The target is the small ribosomal subunit protein eS19 from the archaeal group Candidatus Pacearchaeota, and the binder is a nanobody (VHH).

Target sequence: MVKLSVVYDVESDKLVVALASEIQKIPELKMPEWAYFVKTSHGKERVPDNSEWWYFRAASILRQIYIKGKVGVGKLRTKYGTRKDRGHRPEKFVKASGKIIRTILQGFDKSGLTVLVKEKEFGRKLTKKGKEFIDSVANKLSREESLIKENN

Starting nanobody: QVQLQESGGGLVQAGGSLKLSCTASGLTSGFVAMGWFRQIARKKREFVASIMAVTGRTNYLDSVKGRFIISRDDAKNTLYLQMNSLKPEDTAVYYCAAQSYRYYRGDYNDFNYWGQGTQVTVSS

Co-folded model of the target and the binder:
């Protein structure tokens, strides 16, 4: 039996932005002070110019856990990695910071949205609360789109 | 698929005010930032103001700080630019712009959706 979730019906970019707005409201998910001074995986000369990247990264991770069912730190580091320009040398793929990803996942655990599980390897799965959190945001987006169409 | 439409431009005397509006059609909740740019004749398009989707943080071109105010009305799906104390050098075509999450790489200066532009002319 296949049950269609509204999460798959809304555009991923819209869902990530909406989730980021809701995540920003949750105290356990606030950007930690040390993260303001950490360079991203985009290289040394690229520094985030505000804290919103933290919430977008958290929202993206939460959606990945929803879609994939269980996600570990290693696969997330690869997903959010980037190619590094090394001047004269060929570009090299660089994995994302594990500290940022682990901190975000720990925040999801503390807020009750995810739980650490071990099924062969460690990873996170959504709790009932976590699934309902994402579904609620997706349903709100879907309802707003319907209202916009009705009102012109 | 996403369309941005500016309005509210026109002719105004120096020292006057105008309020620009930008209505987004389609699904706008996917924007990480929205902003205003302007193009003075025969010059490159320049940044004027931006507002971030999650925090509401605003940024302004130094020459317009204190005179221009960017704001959003999420219920109406509309971006505004209140332009006060207008000067002849503010004469330009003003463009509404948005940055989608798809192109977000930690830099809010990479806008990828653009409106058609609205002319603002400030006479002395």
């Amino acid at each position: 039996m296949v049950k269609l979730s509204v999460v798959y019906d809304v555009e991923s970019d819209k869902l990530v932005v909406a989730l980021a707005s809701e995540i920003q409201k949750i105290p356990e998910l606030k950007m930690p002070e040390w993260a303001y001074f950490v360079k991203t995986s985009h290289g040394k000369e690229r520094v985030p110019d505000n804290s919103e990247w933290w919430y977008f990264r958290a929202a993206s991770i939460l959606r990945q856990i929803y879609i994939k069912g269980k996600v570990g730190v290693g696969k997330l580091r690869t997903k959010y990695g980037t190619r590094k320009d090394r001047g004269h040398r060929p570009e090299k793929f660089v994995k994302a910071s594990g500290k940022i990803i682990r901190t975000i996942l720990q925040g999801f655990d503390k807020s009750g949205l995810t739980v650490l599980v071990k099924e062969k390897e460690f990873g996170r799965k959504l709790t009932k609360k976590g699934k309902e959190f994402i579904d609620s945001v997706a349903n709100k987006l879907s309802r707003e789109e319907s209202l916009i169409k009705e009102n012109n | 698929q996403v369309q941005l439409q500016e309005s509210g431009g026109g002719l105004v005397q120096a020292g006057g005010s105008l309020k620009l509006s930008c209505t987004a059609s389609g699904l706008t909740s996917g924007f990480v930032a929205m902003g205003w740019f302007r193009q003075i004749a025969r010059k490159k398009r320049e940044f004027v103001a931006s507002i971030m989707a999650v925090t509401g943080r605003t940024n302004y071109l130094d020459s317009v700080k204190g005179r221009f105010i960017i704001s959003r009305d999420d219920a109406k799906n509309t971006l505004y630019l209140q332009m006060n104390s207008l000067k002849p050098e503010d004469t330009a075509v003003y463009y509404c712009a948005a940055q989608s999450y798809r192109y977000y790489r930690g830099d809010y200066n990479d806008f990828n959706y653009w409106g058609q532009g609205t002319q603002v002319t400030v006479s002395s």

The site combines helices and loops. The target's helices present hydrophobic residues such as V17, W53, Y55 and F56 among the charged D13, K14 and E52, while a loop contributes H42 and the stretch from R46 to S51. Numbering is sequential along each chain and does not follow an antibody scheme. Every structure and every verdict on binding here comes from computation, not experiment. Mutations are always in the nanobody, and each round applies them to the best design so far.

Round 1 introduces G56T/N109Y, and the pair comes out ahead in the prediction. The starting nanobody cannot be placed reliably on the target, but this variant can. Its Y109, in CDR3, lies against the target's V47 and D49, with a backbone-to-backbone hydrogen bond to V47 and a hydrogen bond to D49. Tyrosine offers both a broad ring and a polar tip, which plausibly suits this mixed loop. The binder's T56, in CDR2, only grazes the target's E52. The two mutations are not tested separately, and both are carried forward.

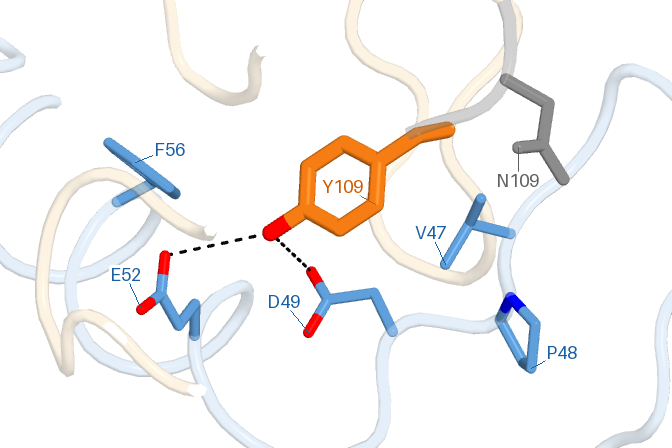
N109Y beside target residues V47, P48 and D49, with the old side chain in gray, the new one in orange and the target's residues in blue. Only one of the repeated predictions is pictured each time, with dashes for its possible hydrogen bonds; the text goes by what most predictions agree on, which may be fewer bonds.

Round 2 tries A53I in CDR2, which is expected to hurt. The alanine makes only glancing contact with the target's S21 and E52, and with isoleucine there is no dependable model of the complex. Light contact need not mean spare room, and a larger, branched side chain may not fit. Alanine stays.

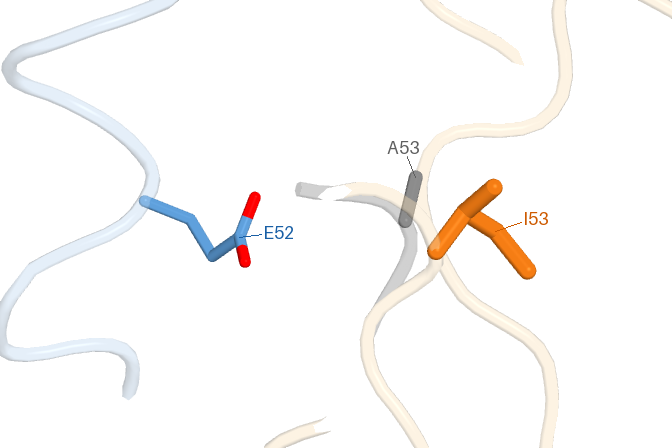
A53I next to the target's E52.

In round 3, Y109D comes out behind in the prediction. The tyrosine rests on the target's V47 and D49, whereas the aspartate variant finds no clear placement. Aspartate has little surface to offer valine and would bring a negative charge near the target's D49, either of which could explain the result. The tyrosine is kept.

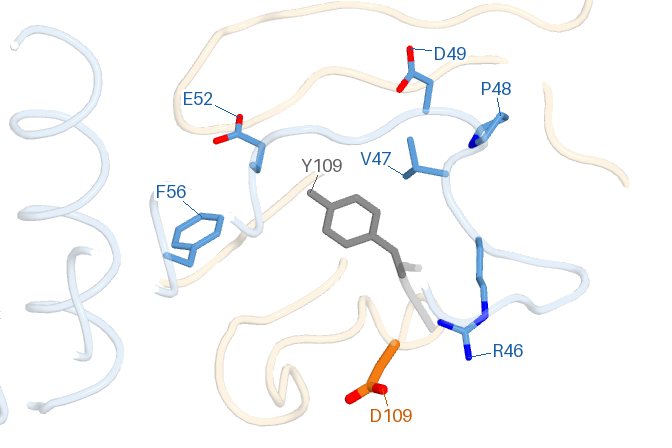
Y109D with the target loop from R46 to D49.

Round 4 combines G106N/Y108S/Y109F in CDR3, and the prediction puts it behind the best design so far. Beforehand, the binder's G106 brushes the target's D49 and W53, its Y108 leans on and hydrogen-bonds to the target's R46, and its Y109 hydrogen-bonds to the target's D49. Afterwards the binding geometry is uncertain. Crowding at 106, a missing ring at 108 or a missing hydroxyl at 109 could each contribute. None is adopted.

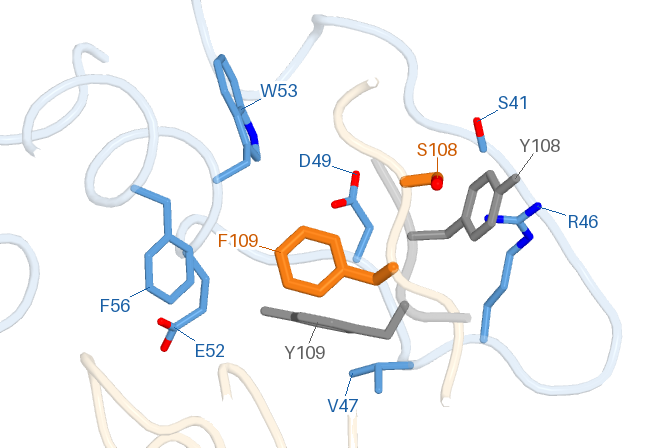
Y109F and Y108S near target residues R46, V47 and D49.

Round 5 brings V54I/R102P/Y104F, a set that is expected to hurt. The binder's V54 nestles among the target's A20, Q24, E52, Y55 and F56, and its R102 just reaches the target's D13. Its Y104 sits against the target's W53 and F56 while hydrogen-bonding to D49 and the W53 backbone. The variant cannot be positioned with confidence. Phenylalanine lacks a hydrogen-bonding hydroxyl, isoleucine adds bulk and proline restricts the loop, so there are several possible causes. The set is dropped.

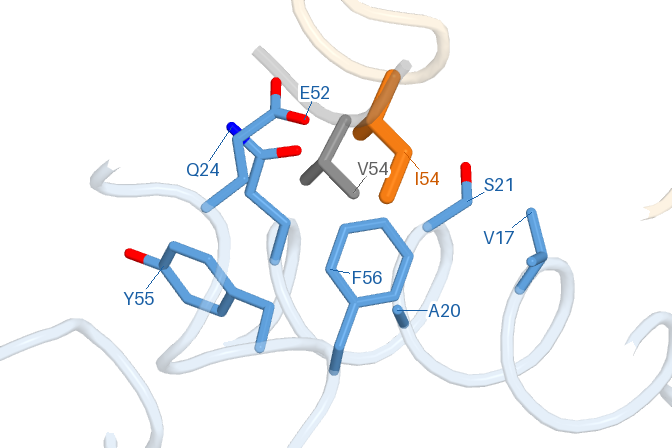
V54I among target residues A20, Q24, E52, Y55 and F56.

Round 6 tests Y101V, which comes out behind in the prediction. This CDR3 tyrosine covers the target's D13, V16 and F56, and the valine variant yields no trustworthy complex. In this design, the smaller side chain may give up useful contact surface. The mutation is not carried forward from this round.

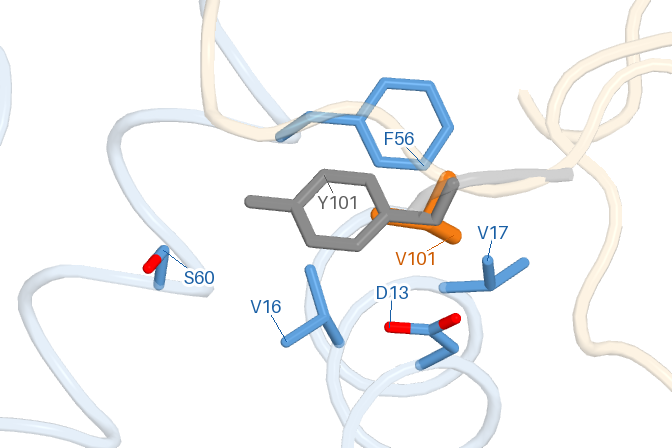
Y101V facing target residues D13, V16, V17 and F56.

Round 7 makes M52G/R57K/Y101V, and the combination is expected to help. Here V101 contacts the target's D13, V16 and F56, as the tyrosine did. In CDR2, the methionine that pressed against the target's E52 gives way to a glycine that hardly meets it, and K57 skims the target's Y36 and S51 where arginine had no consistent partner. Nearby, the binder's V54 trades packing against the target's E52 for S21, and its T55 gains packing against the target's S51 and Y55.

Because Y101V alone was unfavorable, the gain seems to depend on one or both CDR2 mutations, perhaps because removing the methionine lets that loop settle differently. A mutation's fate can depend on its company. All three are kept.

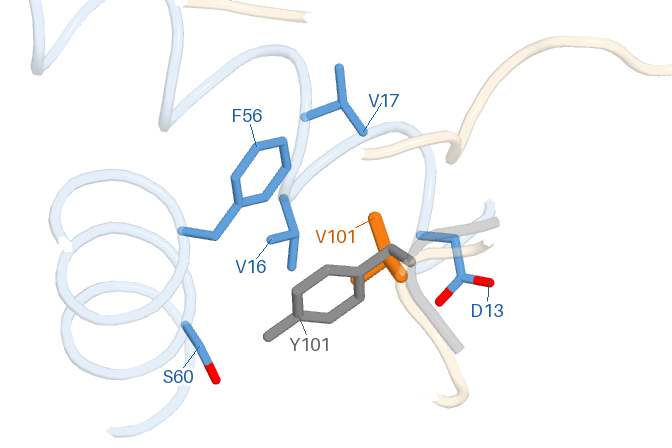
Y101V with target residues D13, V16, F56 and S60.

Round 8 tries F111Q, and it falls far behind in the prediction. The CDR3 phenylalanine rests on the target's V47, while the glutamine variant has no convincing placement. A polar amide is probably a poor substitute for a ring against valine, though the ring may also support the shape of CDR3. Phenylalanine remains.

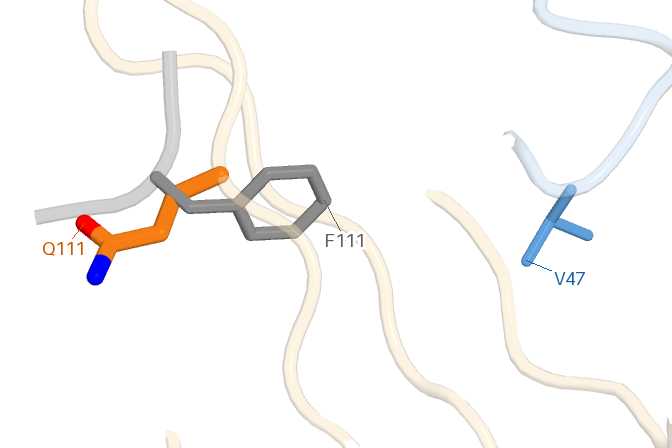
F111Q beside the target's V47.

In round 9, G52N/Y109N is expected to hurt badly. The binder's G52 is close to the target's E52, and its Y109 now spans the target's V47, D49 and E52. With the two asparagines, no reliable complex emerges. Returning 109 to its starting residue removes the ring, and a side chain at 52 may crowd CDR2, but their shares cannot be separated. Both are discarded.

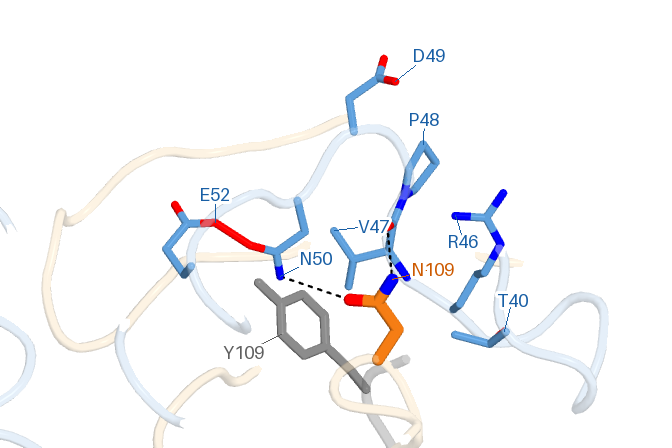
Y109N among target residues V47, P48, D49 and E52.

Round 10 moves to CDR1 with G30T, which comes out ahead in the prediction. Glycine only skirts the target's D13 and V17, whereas threonine settles against D13 and K14. The binder's V101 also shifts its contact from the target's V16 to V17. A small polar side chain seems to fill space beside this charged end of the helix without adding a charge of its own. G30T joins the best design so far.

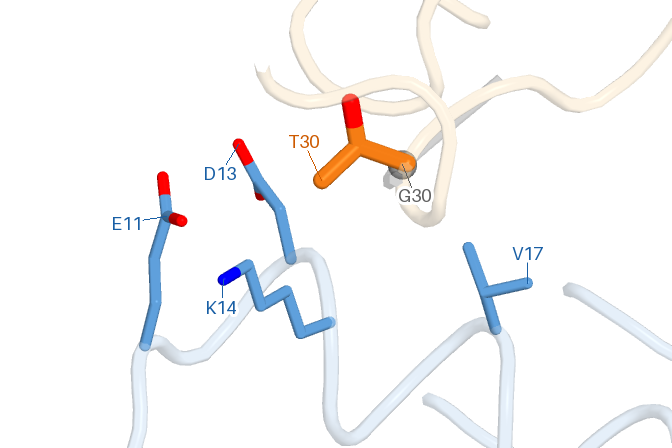
G30T near target residues E11, D13, K14 and V17.

Round 11 tests N59D in CDR2, and the mutation is expected to hurt. Asparagine lightly touches the target's P48 and N50, while aspartate forms a salt bridge with the target's R46 and a hydrogen bond to the D49 backbone. However, the nanobody shifts. Its framework residue F47 moves from the target's V47 to R46, and its Y104 loses both packing and hydrogen bonding to the target's D49. An attractive new charge pair can apparently cost more elsewhere than it gains. Asparagine is retained.

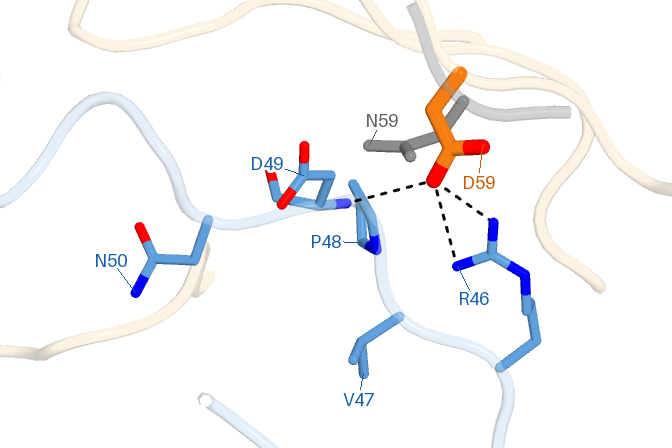
N59D alongside the target loop from R46 to N50.

With S29Y/F31W/T55A, round 12 comes out far behind in the prediction. In CDR1, S29 grazes the target's K14 and V17, and F31 grazes the target's V17 and F56. The binder's T55 is much more engaged, hydrogen-bonding to the target's S51 and E52 and fitting against both and Y55. The variant's placement is unresolved. Losing the threonine hydroxyl is a plausible cause, but so is the added bulk in CDR1. None of the three is kept.

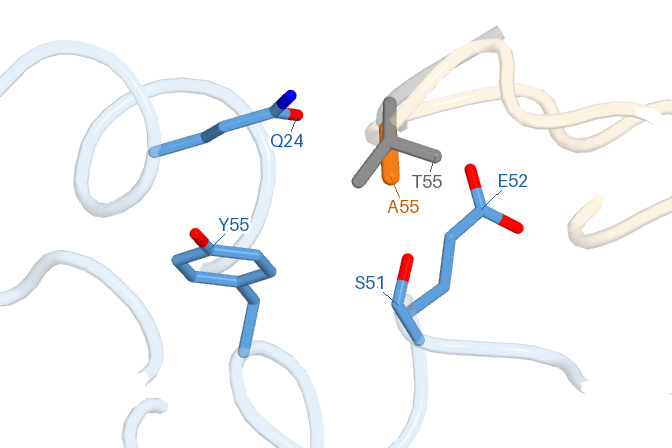
T55A with target residues Q24, S51, E52 and Y55.

Round 13 pairs T30V/K57D, and the prediction places it behind. Valine touches the target's D13 and K14 just as threonine does, and aspartate hydrogen-bonds to the target's S51 where lysine rested against it, so the local contacts do not explain the result. Farther away, the binder's F37 and F47 gain contact with the target's V47 and P48, respectively. Yet its Y104 lets go of the target's D49, and its Y108 loses the hydrogen bond to the target's R46. Those losses may outweigh the gains, and the pair is set aside.

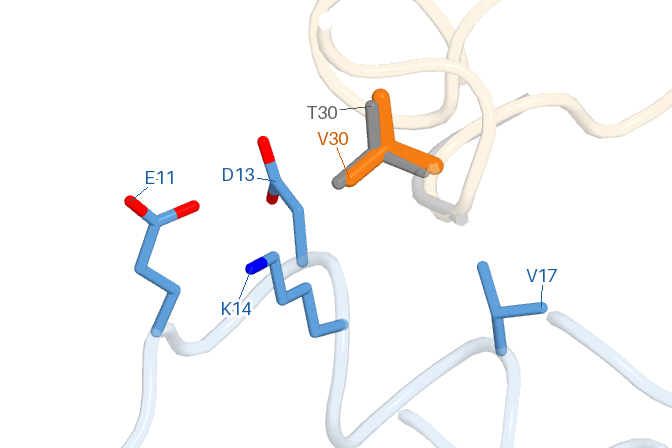
T30V beside target residues D13, K14 and V17.

Round 14 applies V32E/R102Q/Y104I, which is expected to hurt a great deal. At this stage the binder's V32 lies on the target's F56, its R102 forms a salt bridge with the target's D13, and its Y104 ties together the target's D49, W53 and F56. The variant gives no credible binding geometry. It would put a charge beside a hydrophobic ring, remove a charge pair and lose the tyrosine's ring and hydroxyl, any of which could be costly. The best design so far is unchanged.

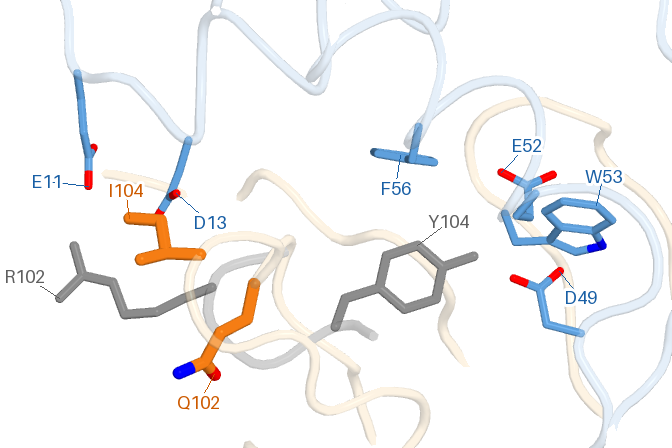
Y104I and R102Q, with the variant laid onto the earlier design's pose, near target residues D13, D49, W53 and F56.

Round 15 makes K57R/Y108F/Y109L and comes out behind in the prediction. Arginine hydrogen-bonds to the target's S51, replacing the lysine's packing. The binder's F108 meets the target's S41 instead of R46. Its L109 touches the target's V47 and N50, but lacks the tyrosine's hydrogen bonds to V47 and D49 and its packing against D49 and E52. The binder's Y104 also loses packing against the target's D49. A looser predicted grip on this loop is a reasonable reading, and the set is not adopted.

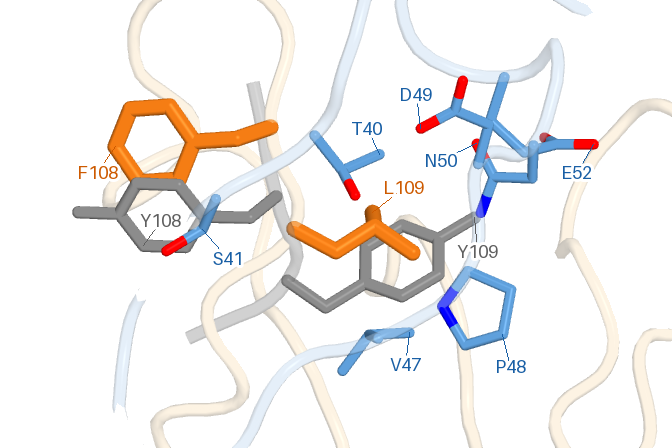
Y109L and Y108F with target residues S41, V47, D49 and N50.

Round 16 tests Y108F alone, and it is expected to help. Tyrosine lies against the target's R46 and hydrogen-bonds to it. Phenylalanine gives up that bond but keeps the packing and also reaches the target's H42. The ring therefore seems to matter more than the hydroxyl, consistent with the way aromatic faces sit against arginine and histidine. This also suggests that the setback in round 15 involved Y109L, K57R or the combination. Y108F is kept.

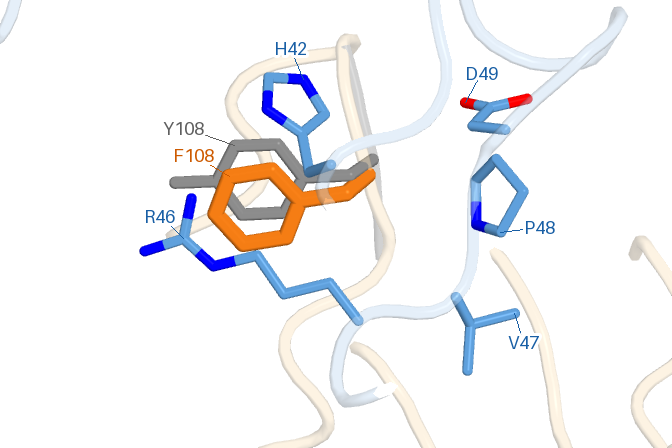
Y108F next to target residues H42, R46 and V47.

The best design overall carries G30T/M52G/G56T/R57K/Y101V/Y108F/N109Y. It comes out far ahead of the starting nanobody in the prediction, although confidence in its modelled interface is only moderate.

Final nanobody: QVQLQESGGGLVQAGGSLKLSCTASGLTSTFVAMGWFRQIARKKREFVASIGAVTTKTNYLDSVKGRFIISRDDAKNTLYLQMNSLKPEDTAVYYCAAQSVRYYRGDFYDFNYWGQGTQVTVSS

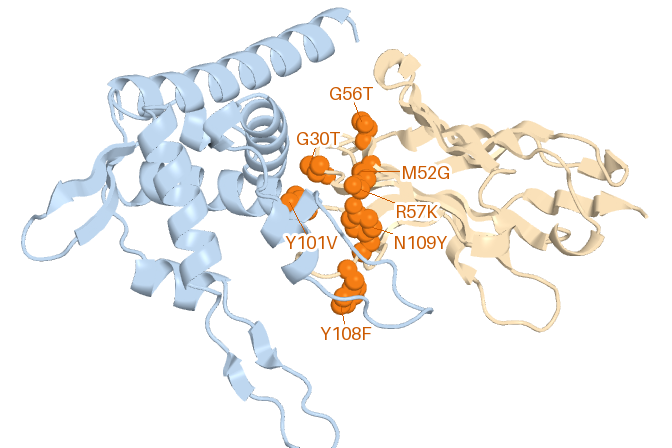
The whole final complex, with the target in pale blue, the binder in pale orange and the side chains that differ from the start as orange spheres.

Against this target, the predictions favor aromatic side chains in CDR3 along the stretch from H42 to F56. On the binder, that means tyrosine at 109 against the target's V47 and D49, phenylalanine at 111 on V47, and phenylalanine at 108 against H42 and R46. Tyrosine at 104 links the target's D49, W53 and F56 and also looks important, though it was only ever changed alongside other residues.

Elsewhere, the favored binder side chains are compact. In CDR2, G52, A53, V54 and T55 fit around the target's E52, with V54 reaching the target's A20, S21 and Q24 and T55 hydrogen-bonding to the target's S51 and E52. Threonine at 30 suits the target's D13 and K14. Valines at 32 and 101 cover the target's F56, although V101 is favored only together with M52G/R57K.

The predictions discourage replacing the rings at 109 or 111 with polar or acidic side chains, enlarging A53 to isoleucine, and pursuing new polar contacts that draw the binder's Y104 away from the target's D49.